Researcher: How does a small protein grip an exposed strand edge, where backbone groups need hydrogen bonds and greasy side chains lie among polar and acidic ones? The target is a glycosyl hydrolase family 32 C-terminal domain-containing protein from Gordonia spumicola.

Target sequence: MTGGRPTLTSHVVDPISTGGSIVYRKNDVRLRVGSTTLPPQRRAYRASVVVEPDGADSVSLVLRASNDQSEHTEIRYDTAAHRLSVDRTRSGDVLFGPLFPSVSSATVPLQNGRLTLDVYVDSSSVEVFAQDGQYCVTNLVYPKPSSTGMTVVSRGGRAMLRELTVTAYPATR

Starting 83-residue minibinder: ERVFRIRVRLADLKIGESTTSTQRAPDEDGNSTADVTIRQTLLPDGTLELRITVTLDGKEYDYTQKQLAKSKFLRMFILTDPN

Modelled complex:
Amino acid sequence: MTGGRPTLTSHVVDPISTGGSIVYRKNDVRLRVGSTTLPPQRRAYRASVVVEPDGADSVSLVLRASNDQSEHTEIRYDTAAHRLSVDRTRSGDVLFGPLFPSVSSATVPLQNGRLTLDVYVDSSSVEVFAQDGQYCVTNLVYPKPSSTGMTVVSRGGRAMLRELTVTAYPATR
Amino acid sequence: ERVFRIRVRLADLKIGESTTSTQRAPDEDGNSTADVTIRQTLLPDGTLELRITVTLDGKEYDYTQKQLAKSKFLRMFILTDPN
């Protein structure tokens, strides 16, 4: 008997979701406790992430970061709460509306101990799709063009980064 | 298992506005069809609420997603029926 409820997932369409060129890839990295700065310096890209928190208190991907980290957008997973958050309170120009500086979140259970993220970044947005699109958290952001930094952070333990792939978007034709 | 692809253009709405669209989505094999209604509402806090109603084999299923408005990326929704 297979009368289960159908699952609805959300995805970015082709050619954005399937095109492009890989510009950075790492696999099977045991993260240090603290911050690890990643080489890409970009304003637009897709980041595909598979992480096992492995008892770390939280794991974060910090994007569109200024050199001193005062400006950034943080995608954070709180392991105990199973909470995926996108914190845009320091994301750039945030004072033009009283509700804009915010933290958006969803409760996202791990699947086989893993959190899978597909993150789409452009000049004015960060869109996060978790667990193959079962959860979606999207944010408009207005960072300075120079804020191109990317950092991964493991807190209270050493999460395992199974995959991080950064892909430049396909050229327009 | 049956897979249905539902394409959605996110609407450009004023706060408090709603729009409704309908479509019929065939499965990948062409053997069945889902009837899909999508209601989009722009809420006062800037959140776009999507209420998606799917009718498949005479049964109705409701889904709600919320996201910030003004996404620059077109969306594909994939409905996966385990039957």

Modeller: All structures here are computed, and each effect on binding reflects a prediction model's assessment of the interface, not a measurement. Every variant alters the binder and is compared with the baseline, the best design so far.

Researcher: In binder strand 6, R75 forms a salt bridge with target E127 and rests against F129. What does R75L do?

Modeller: Predicted affinity decreases, and the binder cannot be placed reliably. Leucine cannot pair with the acid, which may explain the loss.

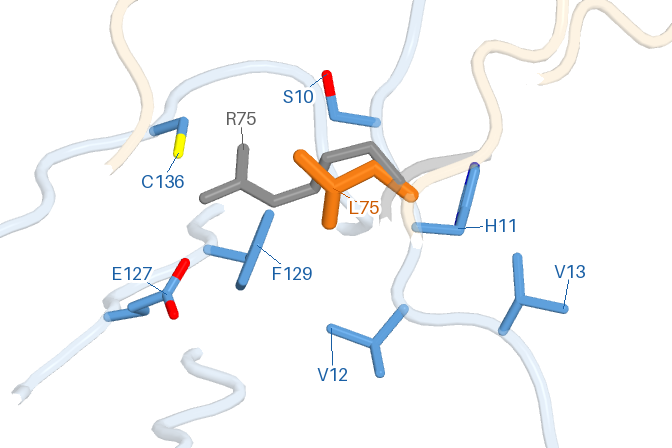
R75L is shown near target E127 and F129, with the old side chain gray, the new one orange and target residues blue. In every panel, a dashed line is a polar contact in that particular model; only those that persist from model to model count as bonds in the text.

Researcher: Binder F73 nestles among target V12, I16, Y120, E127 and Y169, while D81 touches target P6. What about F73Y with D81N?

Modeller: That variant scores below the baseline and has no dependable pose. A hydroxyl may suit the largely hydrophobic pocket poorly, but either substitution could be responsible.

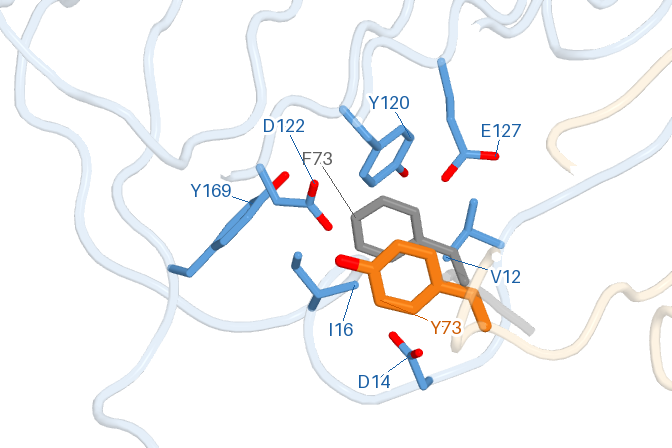
F73Y is shown among target V12, I16, Y120 and Y169.

Researcher: In binder strand 5, Q65 grazes target S10 and K66 grazes target C136. And Q65S with K66F?

Modeller: The prediction is about level, so the baseline stays. S65 has no persistent contact and F66 only brushes target C136 and T138, probably too little to matter.

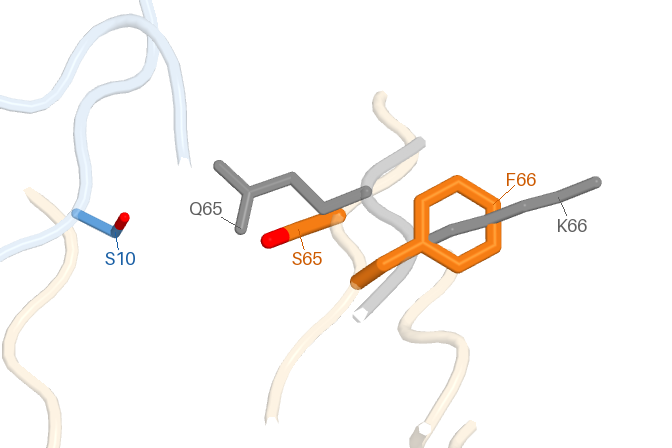
Q65S and K66F are shown with target S10.

Researcher: Binder loop residue K72 pairs with target D122 and hydrogen-bonds to S124. M76 bonds backbone to backbone with target H11 and touches V13. How does K72R with M76E fare?

Modeller: It is expected to be a stronger binder, and both substitutions carry forward. R72 keeps the salt bridge, lies against target Y169 and T172, and bonds to the P170 backbone. E76 retains methionine's contacts. Arginine's reach may help, as may replacing methionine.

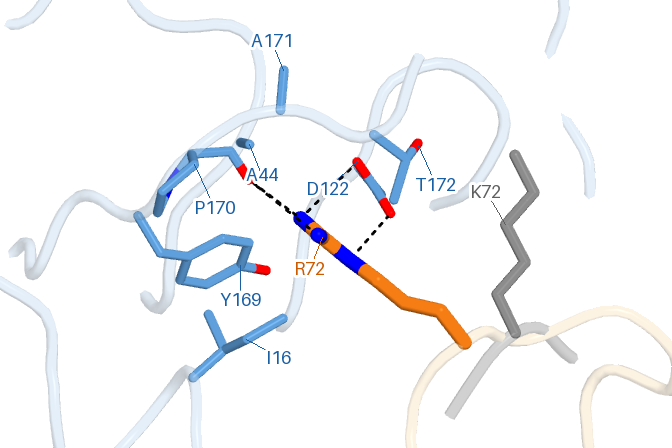
K72R is shown beside target D122, Y169, P170 and T172.

Researcher: Binder T80 pairs its backbone with target T7, and D81 leans on target P6. What follows from T80S with D81G?

Modeller: Predicted affinity hardly moves, and neither is kept. G81 only skims P6, but S80 preserves the backbone bond, which may matter more than these side chains.

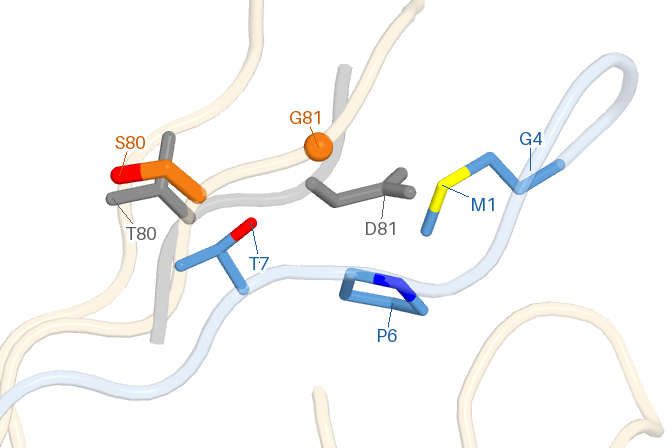
T80S and D81G are shown near target G4, P6 and T7.

Researcher: Take R72D with E76I, changing the binder residues that meet target D122 and V13, respectively.

Modeller: The variant comes out far behind in the prediction, with no reliable placement. Aspartate would face the acidic D122, so repulsion is a plausible cause, although E76I may contribute.

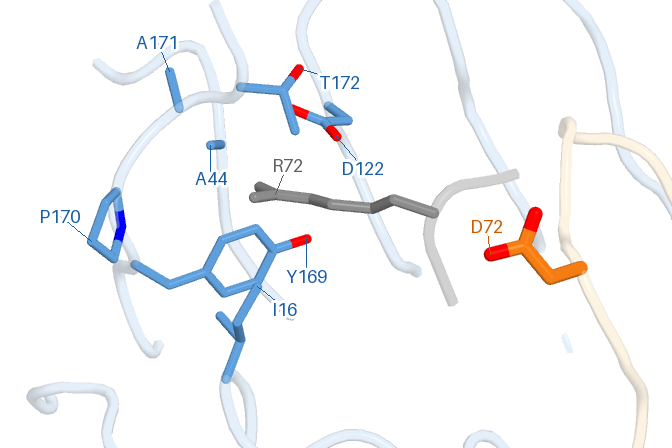
R72D is overlaid on the baseline's pose, near target D122, Y169 and P170.

Researcher: Binder Q65 now hydrogen-bonds to target S10, and R75 still pairs with target E127. What about Q65S with R75M?

Modeller: This is expected to be a weaker binder. S65 scarcely reaches S10. M75 touches target S10, H11, V12 and F129, but the E127 salt bridge is gone, as is binder R72's bridge to target D122. As with leucine, nonpolar bulk seems a poor replacement for charge, though the two substitutions are not separated.

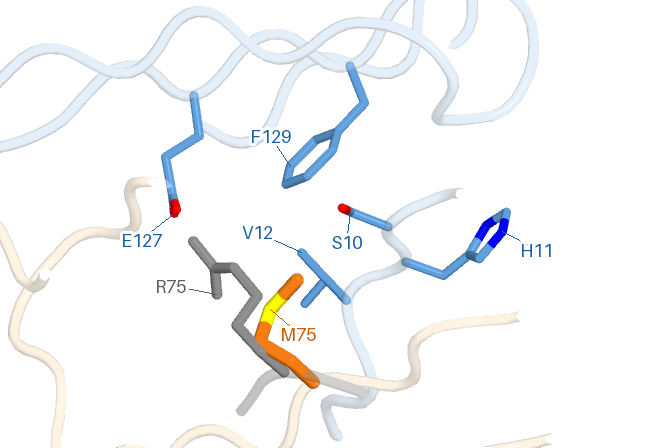
R75M is shown with target S10, H11, V12, E127 and F129.

Researcher: Binder R72 reaches target D122, Y169, P170 and T172, while E76 meets target H11 and V13. Suppose we take R72K with E76A?

Modeller: It scores about level with the baseline, which stands. K72 keeps only the salt bridge and A76 only the backbone bond, while binder F73 regains a contact with target I16. Arginine's extra contacts look dispensable here, so the earlier gain may owe something to removing methionine.

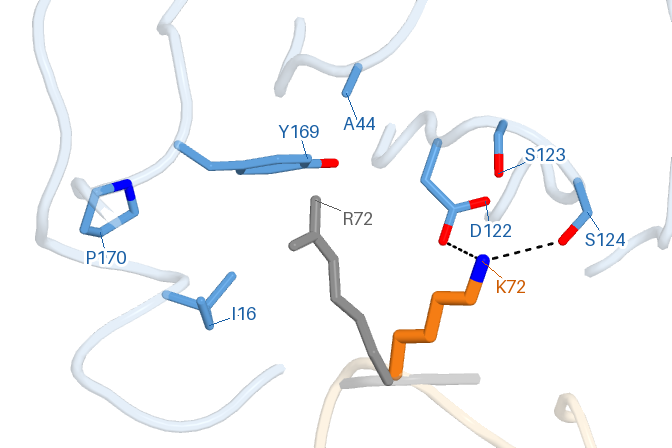
R72K is shown near target D122, Y169 and P170.

Researcher: In binder strand 6, F77 lies against target L8 and S10. What does F77H do?

Modeller: Predicted affinity increases greatly, giving a new baseline. H77 hydrogen-bonds to S10, and binder R75 and the K66 backbone gain bonds to target T138. A polar ring probably suits the serine hydroxyl better than a phenyl ring does.

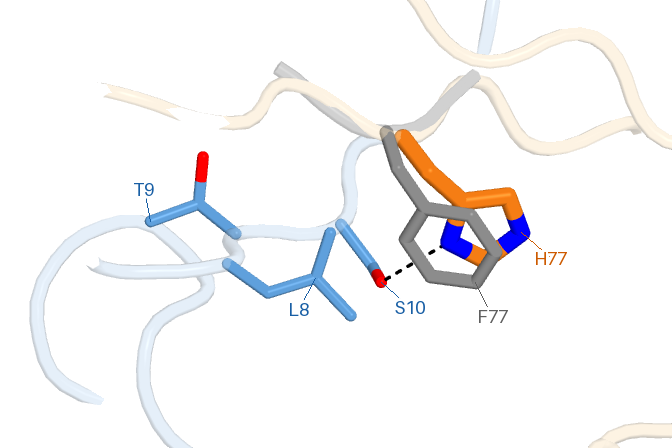
F77H is shown beside target L8, T9 and S10.

Researcher: Binder T64, in strand 5, has no lasting contact, and loop residue L74 shares a backbone bond with target V13. And T64E with L74P?

Modeller: The pair comes out ahead in the prediction and joins the baseline. E64 makes no lasting contact either, while P74 keeps the bond and presses against target V13 and I16. Proline can still accept a hydrogen bond and may stiffen the loop, but its contribution is not isolated.

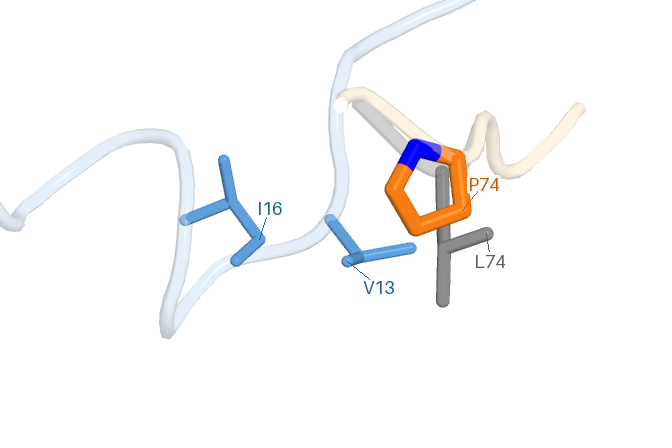
L74P is shown with target V13 and I16.

Researcher: Binder G46, in strand 4, brushes target L140, and I78 bonds through its backbone to target T9. What about G46Y with I78L?

Modeller: It scores below the baseline. Y46 reaches target F96 and F100, but binder D45 trades its salt bridge with target R88 for a backbone bond, and binder T47 leaves L140. L78 keeps only part of the bonding to T9. Either disturbance could outweigh the new aromatic contacts.

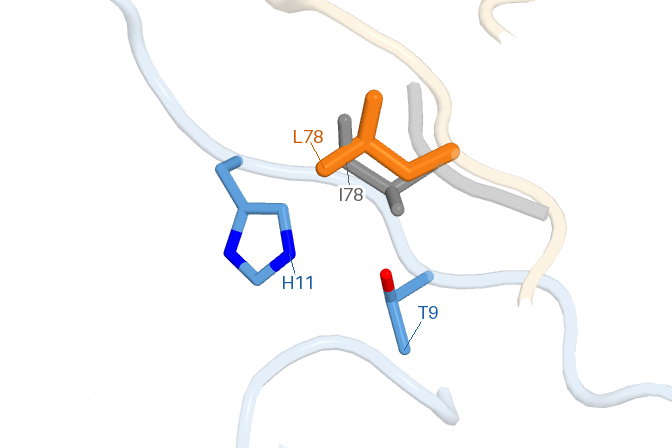
I78L is shown beside target T9 and H11.

Researcher: Binder H77 hydrogen-bonds to target S10. What happens on reverting it with H77F?

Modeller: Predicted affinity decreases sharply. Phenylalanine still touches S10 but cannot hydrogen-bond to it, supporting the idea that this serine needs a polar partner.

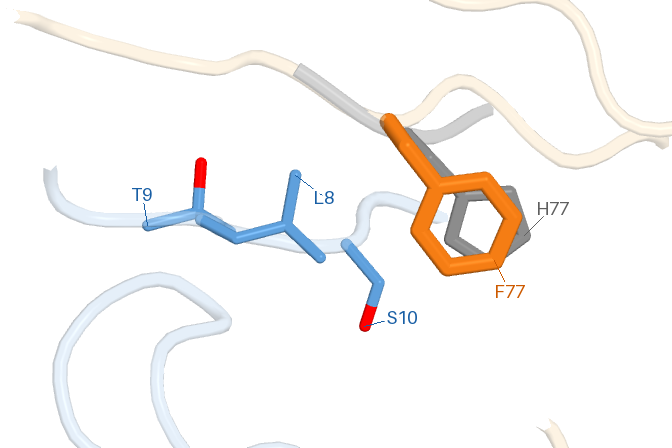
H77F is shown near target L8, T9 and S10.

Researcher: And F73Y together with H77F? Binder F73 currently contacts target V12, I16, Y120, V121 and Y169, and H77 has its bond to target S10.

Modeller: That is expected to be a much weaker binder. Y73 hydrogen-bonds to Y169 but touches less of the pocket, and F77 rests on target L8 and S10 without the bond. H77F alone produces a large drop, so tyrosine's share is unclear.

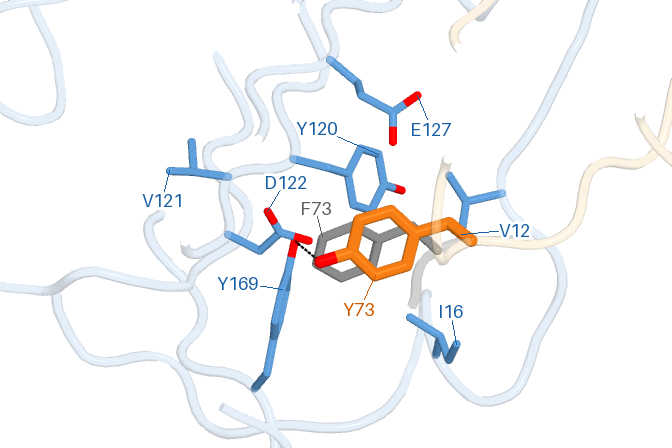
F73Y is shown among target V12, I16, Y120, V121 and Y169.

Researcher: Binder R72 holds target D122 and the P170 backbone, while I78 pairs with target T9. How does R72K with I78T fare?

Modeller: It scores far below the baseline. K72 only grazes target I16 and D122, while T78 keeps the backbone bonds. The lost salt bridge may matter, but lysine keeps it in the earlier variant with E76A, so threonine or the changed surroundings may be involved. The contacts do not settle it.

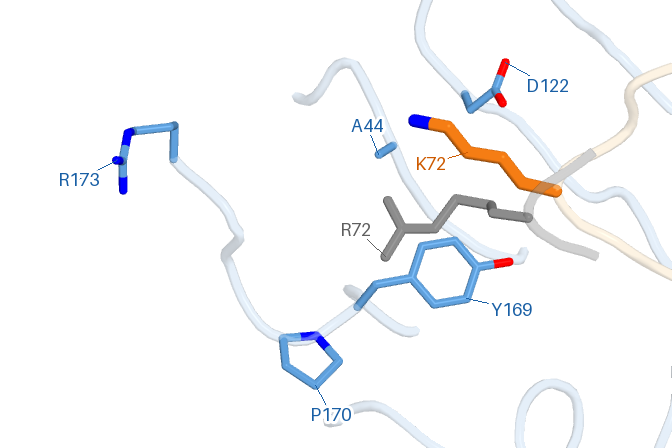
R72K is shown with target D122, Y169 and P170.

Researcher: Binder E76 pairs with the backbone of target H11 and touches H11 and V13. What does reversing its charge with E76K do?

Modeller: Predicted affinity is essentially unchanged, and E76 stays. Lysine makes the same contacts, suggesting that the sign of the charge matters little here.

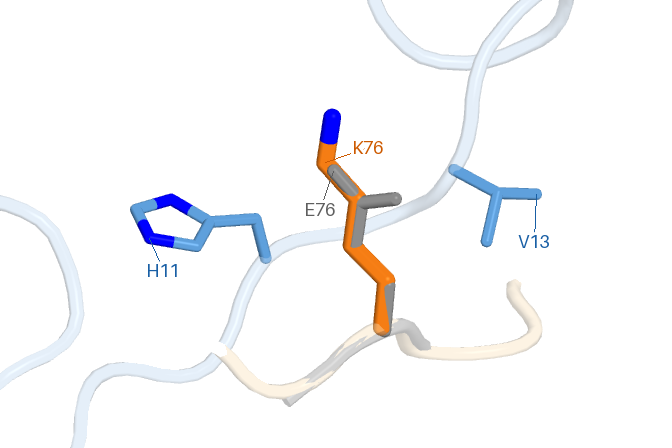
E76K is shown beside target H11 and V13.

Researcher: Which design is best overall?

Modeller: The one carrying T64E, K72R, L74P, M76E and F77H. It comes out far ahead of the start in the prediction, with a confidently modelled interface.

Final sequence: ERVFRIRVRLADLKIGESTTSTQRAPDEDGNSTADVTIRQTLLPDGTLELRITVTLDGKEYDYEQKQLAKSRFPREHILTDPN

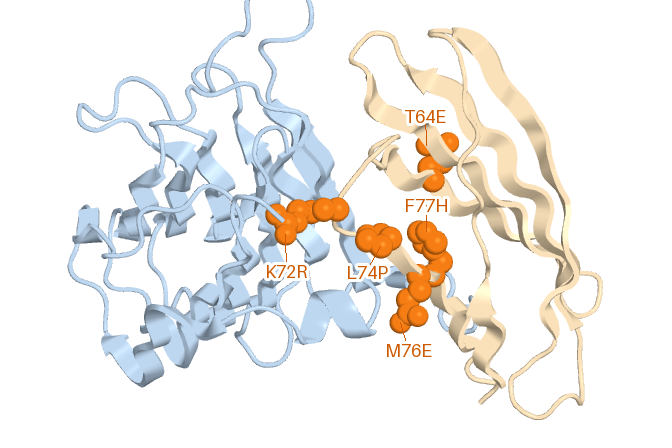
The final complex is shown with the target pale blue, the binder pale orange and side chains that differ from the start as orange spheres.

Researcher: What does this target want from a binder?

Modeller: The predictions favor backbone pairing from binder positions 74, 76, 78 and 80 to target V13, H11, T9 and T7. The clearest side-chain preference is histidine at 77, bonding to target S10. They also favor positive residues at 72 and 75, facing target D122 and E127, and phenylalanine at 73 in the hydrophobic pocket. Proline at 74 and isoleucine at 78 look useful, though their evidence, like that for 72 and 73, comes from paired substitutions. Position 76 accepts either charge, and 80 and 81 tolerate smaller side chains.

The predictions argue against phenylalanine at 77 and nonpolar replacements at 75 and, less certainly, against an acid at 72, tyrosine at 73 and bulk at 46.